The target is a type II toxin-antitoxin system toxin of the RelE/ParE family, from Verrucomicrobiota. The sequence used may represent a single domain of the protein.

Target sequence: MKSKPVVALPEVEADLRAAMAHYASWRPDGAEQLLAKYDETVGWIEWNPDAFPRKHGSIQRAILKQSYYLVYFRQETQRSVVLAVLDGRRDPQEIQGLLKARR

The binder is a 123-residue nanobody (VHH), numbered sequentially along its chain and not by an antibody scheme.

Starting nanobody: QVQLVESGGGLVQAGGSLRLSCAASGSISDFRIIGWYRQAPGKERELVAAILTSGSTRYADSVKGRFTISRDNAKNTVYLQMNSLKPEDTAVYYCNFREKGNVLRLEPPPEYWGKGTPVTVSS

Predicted complex (target, then binder):
């Protein structure tokens, strides 16, 4: 196994800002906590992307630890691409449609 | 700009221990992940152990329970403590460092590799 660098689609910026705003509404340091969880998860995706289960065809899913947020990514030969960071409590069909549009 | 120098390799008897060091020429507080890899003759380079900025660690199944990765930010150094060594641990060991980039990045941040330190475990 070899690690792969991780990049993100431009749409992921809005996903992260929404998740940060949600966390900030709970506590003063919520945005920073959400970003830290995301960065840690990206680090593990980079280390071993094959450790994460496939949930929508070839699209894999990682869970932001101690949260409801999910990181969806796909692997390419030389990198992994984060497609979305979503609240996992959303309607599964809505999530599937969003991932199909970003693919 | 970051240079990585591994040390601590050598010849050791099975059951013995070694501590590998990876010294960085710059601050390692800006990393996303630092890892140890190894490559045995005729084989592909494989993951051994990794540590994140958070301090979280993970290990390959083949070394879990025997190897421990740690860091000393004051010395800009990452260590791999290798205990209960086996002949199959024989390899050149490399450290790898990837910078912590912008979390909203469209390009991967820079990656650095050391030159490697050979480890031979005799039976």
């Amino acid at each position: 196994m070899k690690s792969k660098p991780v990049v993100a689609l431009p749409e992921v910026e809005a996903d992260l800002r929404a998740a940060m705003a949600h966390y900030a509404s709970w506590r003063p340091d919520g945005a920073e906590q959400l970003l830290a969880k995301y960065d840690e998860t990206v680090g593990w995706i980079e280390w071993n992307p094959d450790a994460f289960p496939r949930k929508h065809g070839s699209i894999q899913r990682a869970i932001l630890k101690q949260s409801y947020y999910l990181v969806y990514f796909r692997q390419e030969t030389q990198r992994s691409v984060v497609l979305a960071v979503l609240d996992g409590r959303r309607d599964p069909q809505e999530i599937q449609g969003l991932l199909k549009a970003r693919r | 700009q970051v240079q990585l120098v591994e040390s601590g390799g050598g010849l050791v008897q099975a059951g013995g221990s070694l501590r590998l060091s990876c010294a960085a020429s710059g601050s390692i507080s800006d990393f996303r992940i630092i890892g140890w890899y190894r490559q045995a003759p005729g084989k592909e380079r494989e993951l051994v152990a990794a540590i994140l900025t958070s301090g979280s660690t993970r290990y390959a199944d083949s070394v879990k329970g025997r190897f421990t990765i740690s860091r000393d930010n004051a010395k800009n150094t990452v260590y791999l403590q290798m205990n209960s060594l086996k002949p199959e641990d024989t390899a050149v060991y490399y450290c790898n460092f990837r910078e912590k980039g912008n979390v909203l990045r469209l390009e991967p941040p820079p990656e650095y590799w050391g030159k490697g330190t050979p480890v031979t475990v005799s039976s």

The site centers on a target helix that presents the acidic D39, E40 and E46, the small G43, and the aromatic W44 and W47. It extends across the N-terminal segment and strand (M1 to P10) to a second helix bearing E13 and L16. In the starting design, the nanobody's CDR1 and CDR2 lie against the first helix, framework residues meet W47 and the N-terminus, and CDR3 reaches along the strand to the second helix.

All structures and binding effects described here come from computation, and none has been measured. Each design is made from the running best and compared with it, beginning with the starting nanobody.

## Design 1: R58H

In CDR2, R58 rests against target W44. With histidine in its place, predicted binding is weaker. H58 touches both W44 and W47, but binder R32 loses contact with target V42, and the backbone hydrogen bond between binder R105 and target A8 disappears. The long, cationic arginine may suit the tryptophan surface better than a short, mostly neutral ring.

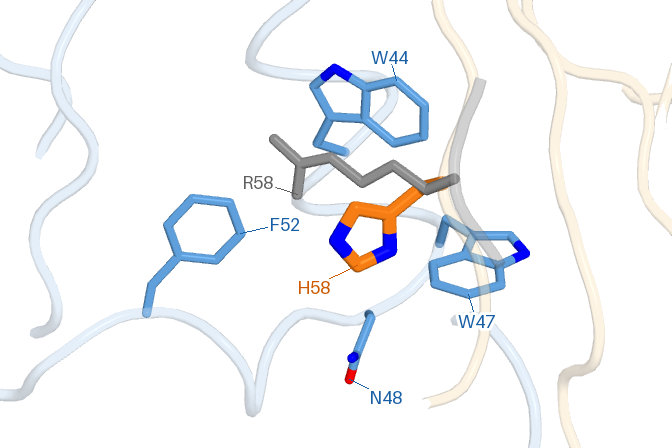
R58H near target W44, W47, N48 and F52, with the old side chain in gray, the new one in orange and target residues in blue. In every panel, a dashed line is a polar contact in that particular model; the text goes by what most predictions agree on, which may be fewer bonds.

## Design 2: L106F

L106, in CDR3, contacts target P10. Phenylalanine here is predicted to be tolerated, without benefit, and is not kept. The ring lies against A8 instead, while binder I33 gains contact with W44. The R105–A8 hydrogen bond is again absent, so its loss alone need not lower the ranking.

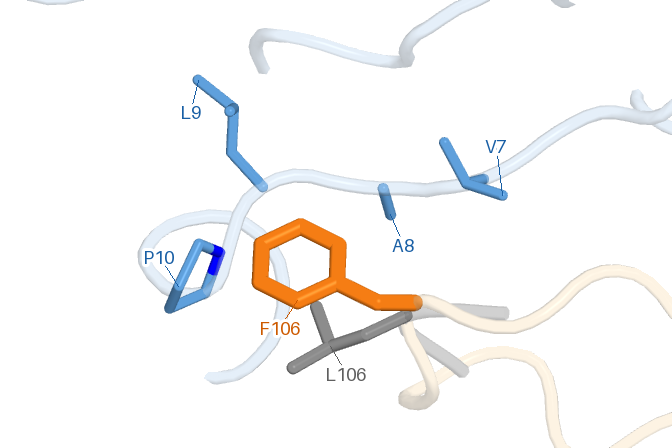
L106F beside target V7, A8, L9 and P10.

## Design 3: R98H and P108Y

Both mutations are in CDR3, where R98 touches target P5 and forms a salt bridge with E46, and P108 sits against P5 and V7. The design ranks about level with the running best, which stays in place. H98 touches E46 without a salt bridge, and Y108 retains the proline's contacts. A new salt bridge from binder K100 to target D39 may offset the lost one.

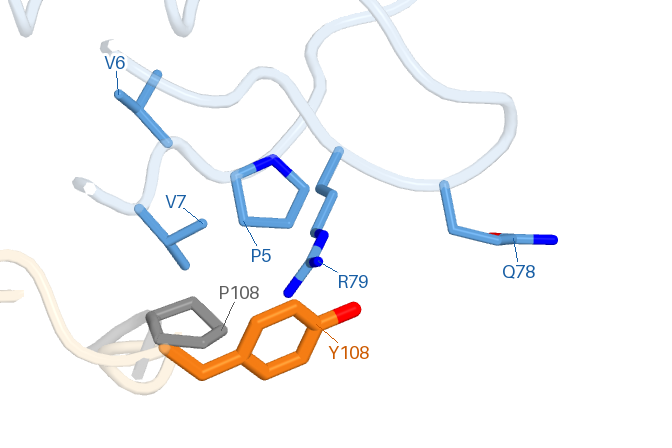
P108Y with target P5, V6, V7, Q78 and R79.

## Design 4: I33L

The CDR1 residue I33 leans on target W47. Exchanging it for leucine leaves predicted binding essentially unchanged, and isoleucine is retained. L33 makes the same contact, suggesting that either aliphatic shape can serve against this indole ring.

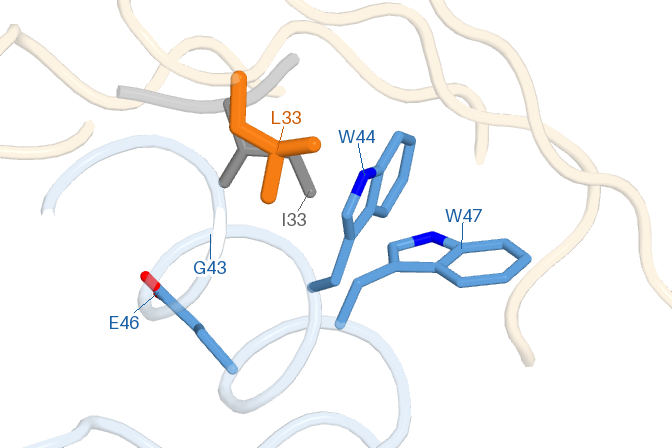
I33L with target G43, W44, E46 and W47.

## Design 5: T57R

T57, in CDR2, only grazes target W44. The arginine variant is predicted to bind about as well and is not carried forward. R57 is just as marginal to the interface, which probably explains why the added length and charge matter so little.

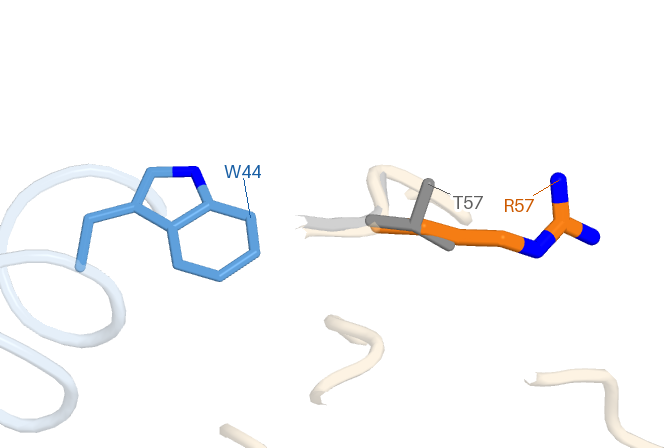
T57R next to target W44.

## Design 6: I33R

This mutation places a charge where I33 makes nonpolar contact with target W47. It is predicted to be damaging. R33 forms a salt bridge with E46 and binder S54 gains a hydrogen bond to E40, but position 33 no longer covers W47, and binder L47 loses contact with target N48. The new polar interactions apparently do not repay the lost packing.

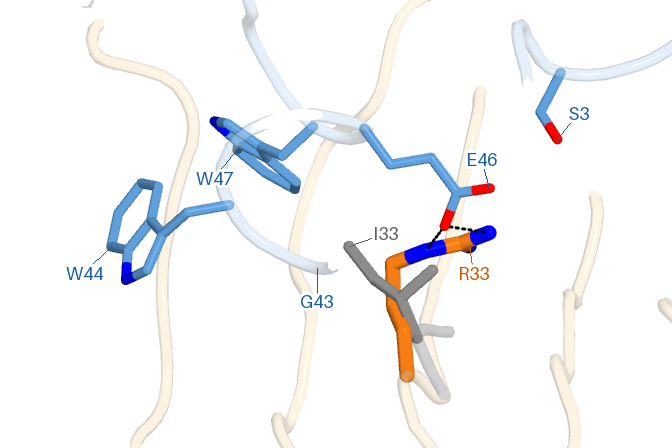
R33 replacing isoleucine, with target S3, G43, W44, E46 and W47.

## Design 7: A50L

The methyl group of A50, in CDR2, lies against target W47. Leucine at this position makes predicted binding far weaker. The complex cannot be modelled reliably, so the new contacts are unknown. A likely explanation is that W47 approaches too closely to leave room for a larger side chain.

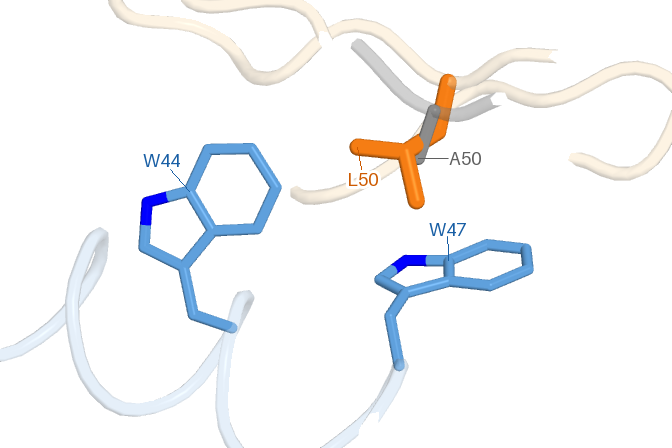
A50L with target W44 and W47.

## Design 8: K100H and P108D

In the running best, K100 of CDR3 has no consistent target contact, and P108 touches target P5 and V7. The double mutant ranks lower. H100 hydrogen-bonds to D39, whereas D108 only skims P5, V6 and V7. A carboxylate may be unwelcome beside this nonpolar strand, or the loss of positive charge near D39 may be costly, but the two effects cannot be separated.

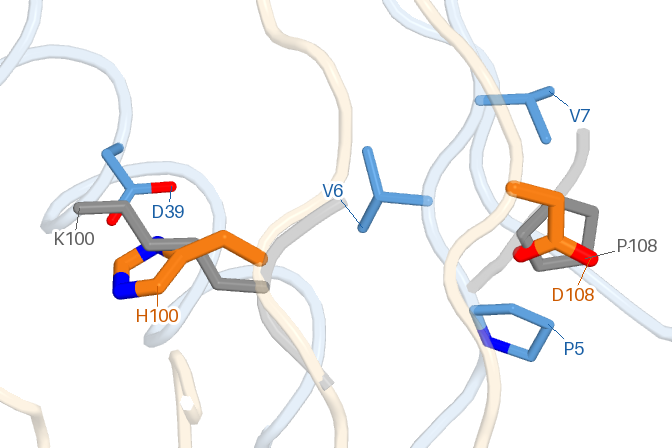
P108D and K100H with target P5, V6, V7 and D39.

## Design 9: L52W and R98N

L52, in CDR2, nestles against target E40, G43 and W44, while R98 contacts P5 and pairs with E46. This design is expected to be a much weaker binder, and its placement on the target is uncertain. Tryptophan may be too large for the space over G43, and asparagine cannot form the salt bridge. Either or both could be responsible.

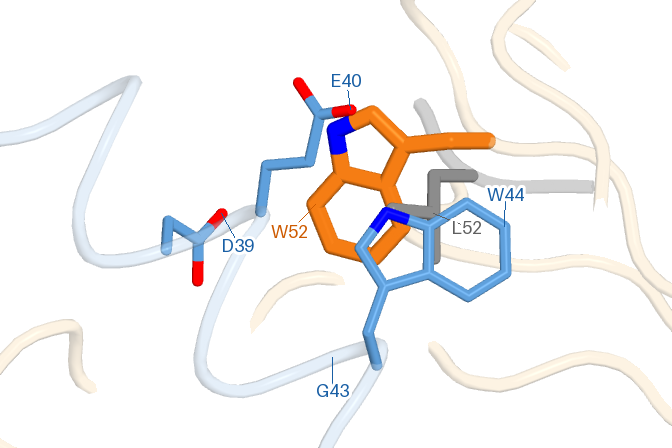
L52W with target D39, E40, G43 and W44.

## Design 10: I33F and E107Y

Aromatic rings replace I33, which contacts target W47, and the CDR3 residue E107, which lightly brushes V7. Together they are predicted to bind worse. F33 still meets W47 and Y107 remains peripheral, while binder L47 loses target N48. These small changes do not clearly explain the result or single out either mutation.

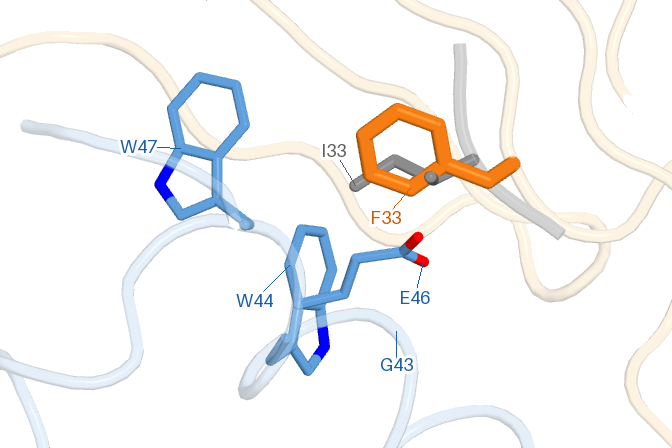
I33F with target G43, W44, E46 and W47.

## Design 11: G35Y and R58Y

G35, in CDR1, makes no persistent contact with the target, and R58 lies on target W44. With tyrosine at both positions, the design ranks lower and yields no dependable binding geometry. A large ring in place of glycine could crowd neighboring binder residues, and the loss of R58, unfavorable in design 1, may also contribute.

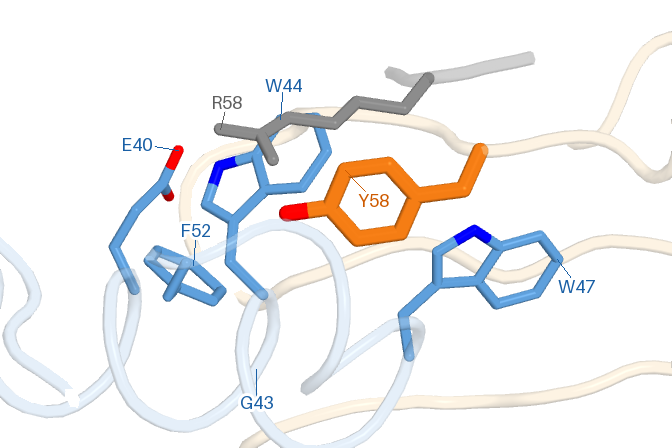
R58Y with target E40, G43, W44, W47 and F52.

## Design 12: G35D and L104Y

Here aspartate replaces the noncontacting G35, and tyrosine replaces L104, which reaches from CDR3 to target E13 and L16. Predicted binding is weaker, and the model does not settle on a trustworthy complex. Position 35 may have little room for a side chain, or tyrosine may fit poorly against the second helix.

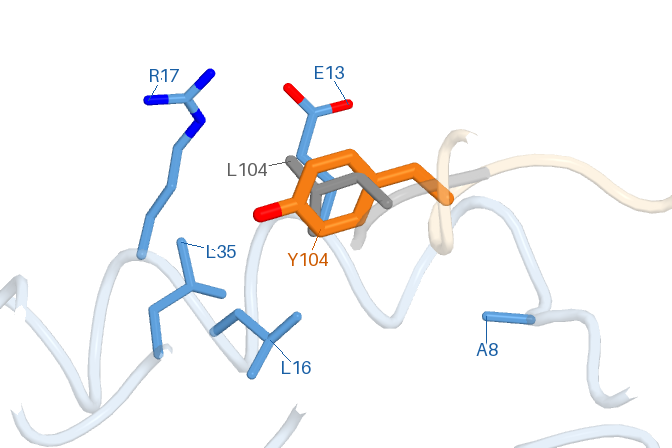
L104Y with target A8, E13, L16, R17 and L35.

## Design 13: P108N

Asparagine replaces P108, which sits against target P5 and V7. The mutation is predicted to be advantageous, and this design becomes the running best. N108 touches those residues only lightly, the R105–A8 hydrogen bond is lost, and binder E111 moves near the like-charged target E46, so these changes do not explain the gain.

Removing proline may let CDR3 settle differently: in this model, K100 pairs with target D39, L104 contacts L16 and L35, and L106 contacts A8 and Y38. However, tyrosine and aspartate at 108 bring no gain alongside their partner mutations, so removing proline may not be sufficient.

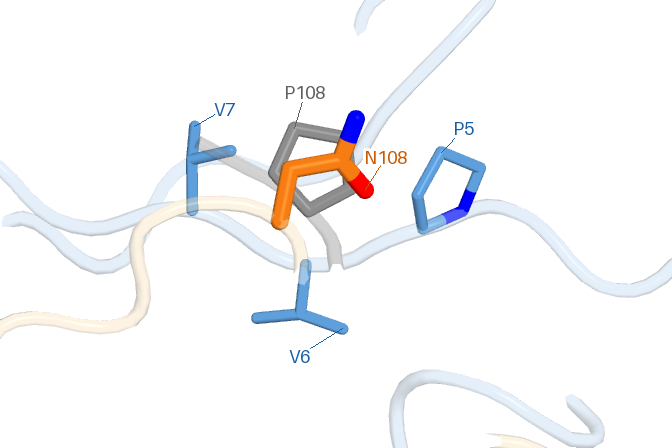
P108N with target P5, V6 and V7.

## Design 14: T57K

In the new running best, T57 still makes only glancing contact with target W44. Lysine has no appreciable effect on predicted binding and is not kept. Like arginine before it, K57 stays at the margin and finds no new partner.

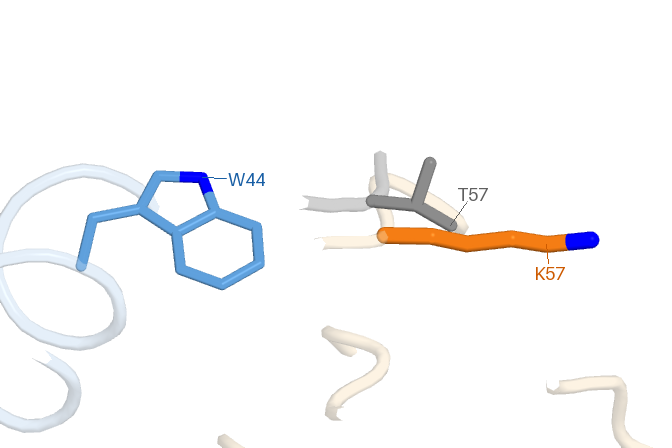
T57K next to target W44.

## Design 15: R98E and L104Y

R98 contacts target P5 and forms its salt bridge with E46, and L104 now rests on L16 and L35. The combination ranks far lower. E98 places a negative charge near E46, turning attraction into likely repulsion. Y104 touches E13 and L16 and hydrogen-bonds to R17, but leaves L35, and binder L106 loses A8 and Y38. Charge reversal is a plausible cause, although L104Y also appears in the lower-ranked design 12 and may share responsibility.

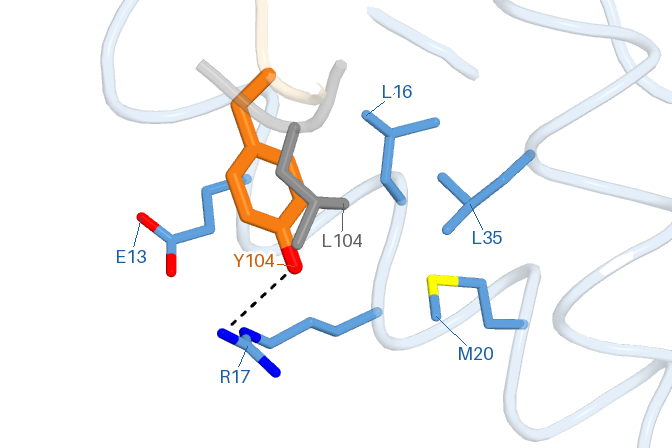
L104Y with target E13, L16, R17, M20 and L35.

## Design 16: K100R and P109A

K100 forms a salt bridge with target D39, while P109, also in CDR3, has no lasting target contact. The design is predicted to bind better, and both mutations are carried forward. R100 preserves the salt bridge and also lies against D39, A109 stays clear of the target, and binder E111 is no longer close to E46. The broader guanidinium group may engage D39 more fully, or alanine may relax the loop; neither mutation is tested alone.

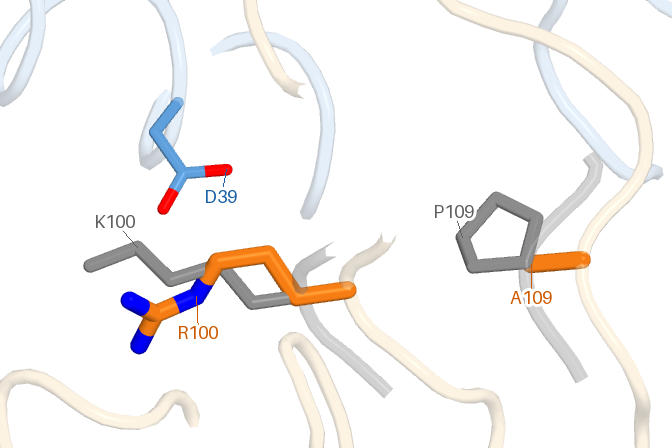
K100R and P109A with target D39.

## Design 17: V103T

V103, in CDR3, contacts target L35, Y38 and D39. Threonine gives stronger predicted binding and is retained. T103 keeps these contacts and adds a hydrogen bond to D39. Binder R32 also gains packing against D39 and a hydrogen bond to its backbone, and I33 reaches G43. Threonine is close to valine in shape, so it probably preserves the fit while offering a hydroxyl to the nearby carboxylate.

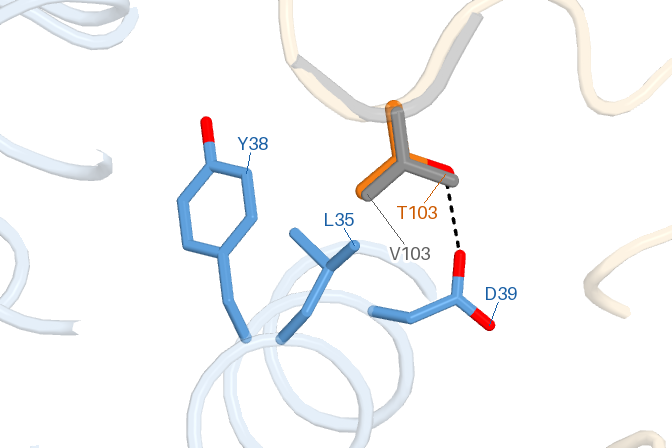
V103T with target L35, Y38 and D39.

## Final design

Design 17 is the best overall, carrying K100R, V103T, P108N and P109A, all in CDR3. It ranks far higher than the starting nanobody, and its interface is predicted with confidence.

Final nanobody: QVQLVESGGGLVQAGGSLRLSCAASGSISDFRIIGWYRQAPGKERELVAAILTSGSTRYADSVKGRFTISRDNAKNTVYLQMNSLKPEDTAVYYCNFRERGNTLRLENAPEYWGKGTPVTVSS

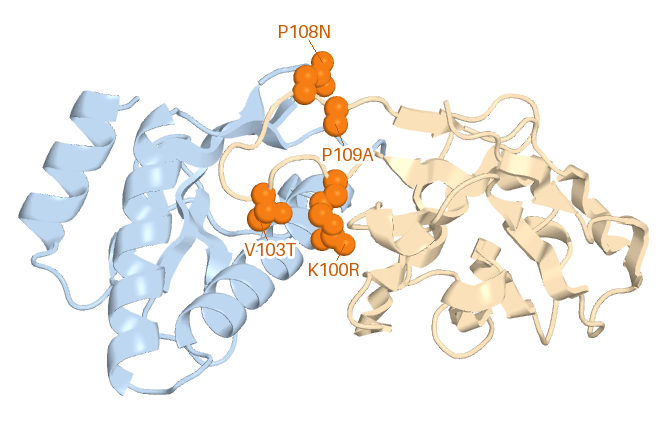
The final complex, with the target in pale blue, the binder in pale orange and side chains that differ from the start as orange spheres.

## What the predictions favor

The predictions favor positive charges and hydrogen-bond donors facing the target's acidic residues. Target D39 is the focus, engaged by binder R32, R100 and T103. Binder R98 pairs with E46 and R105 with E13, while S56 hydrogen-bonds to E40.

Around target G43, W44 and W47, the preference is for closely fitted nonpolar side chains on the binder: isoleucine or leucine at 33 and alanine at 50, supported by L47 and L52. Arginine is preferred over histidine at 58. In CDR3, L104 covers target L16 and L35, and L106 lies between the strand and Y38, with its backbone hydrogen-bonded to A8. Asparagine is favored over proline at 108 despite making little contact, and position 57 appears indifferent to added positive charge.

The clearest things to avoid are added bulk at binder position 50 and trading the W47 contact at 33 for a salt bridge. Evidence from paired mutations also argues, less firmly, against an acid at 98, tryptophan at 52, tyrosine at 104 and replacement of G35.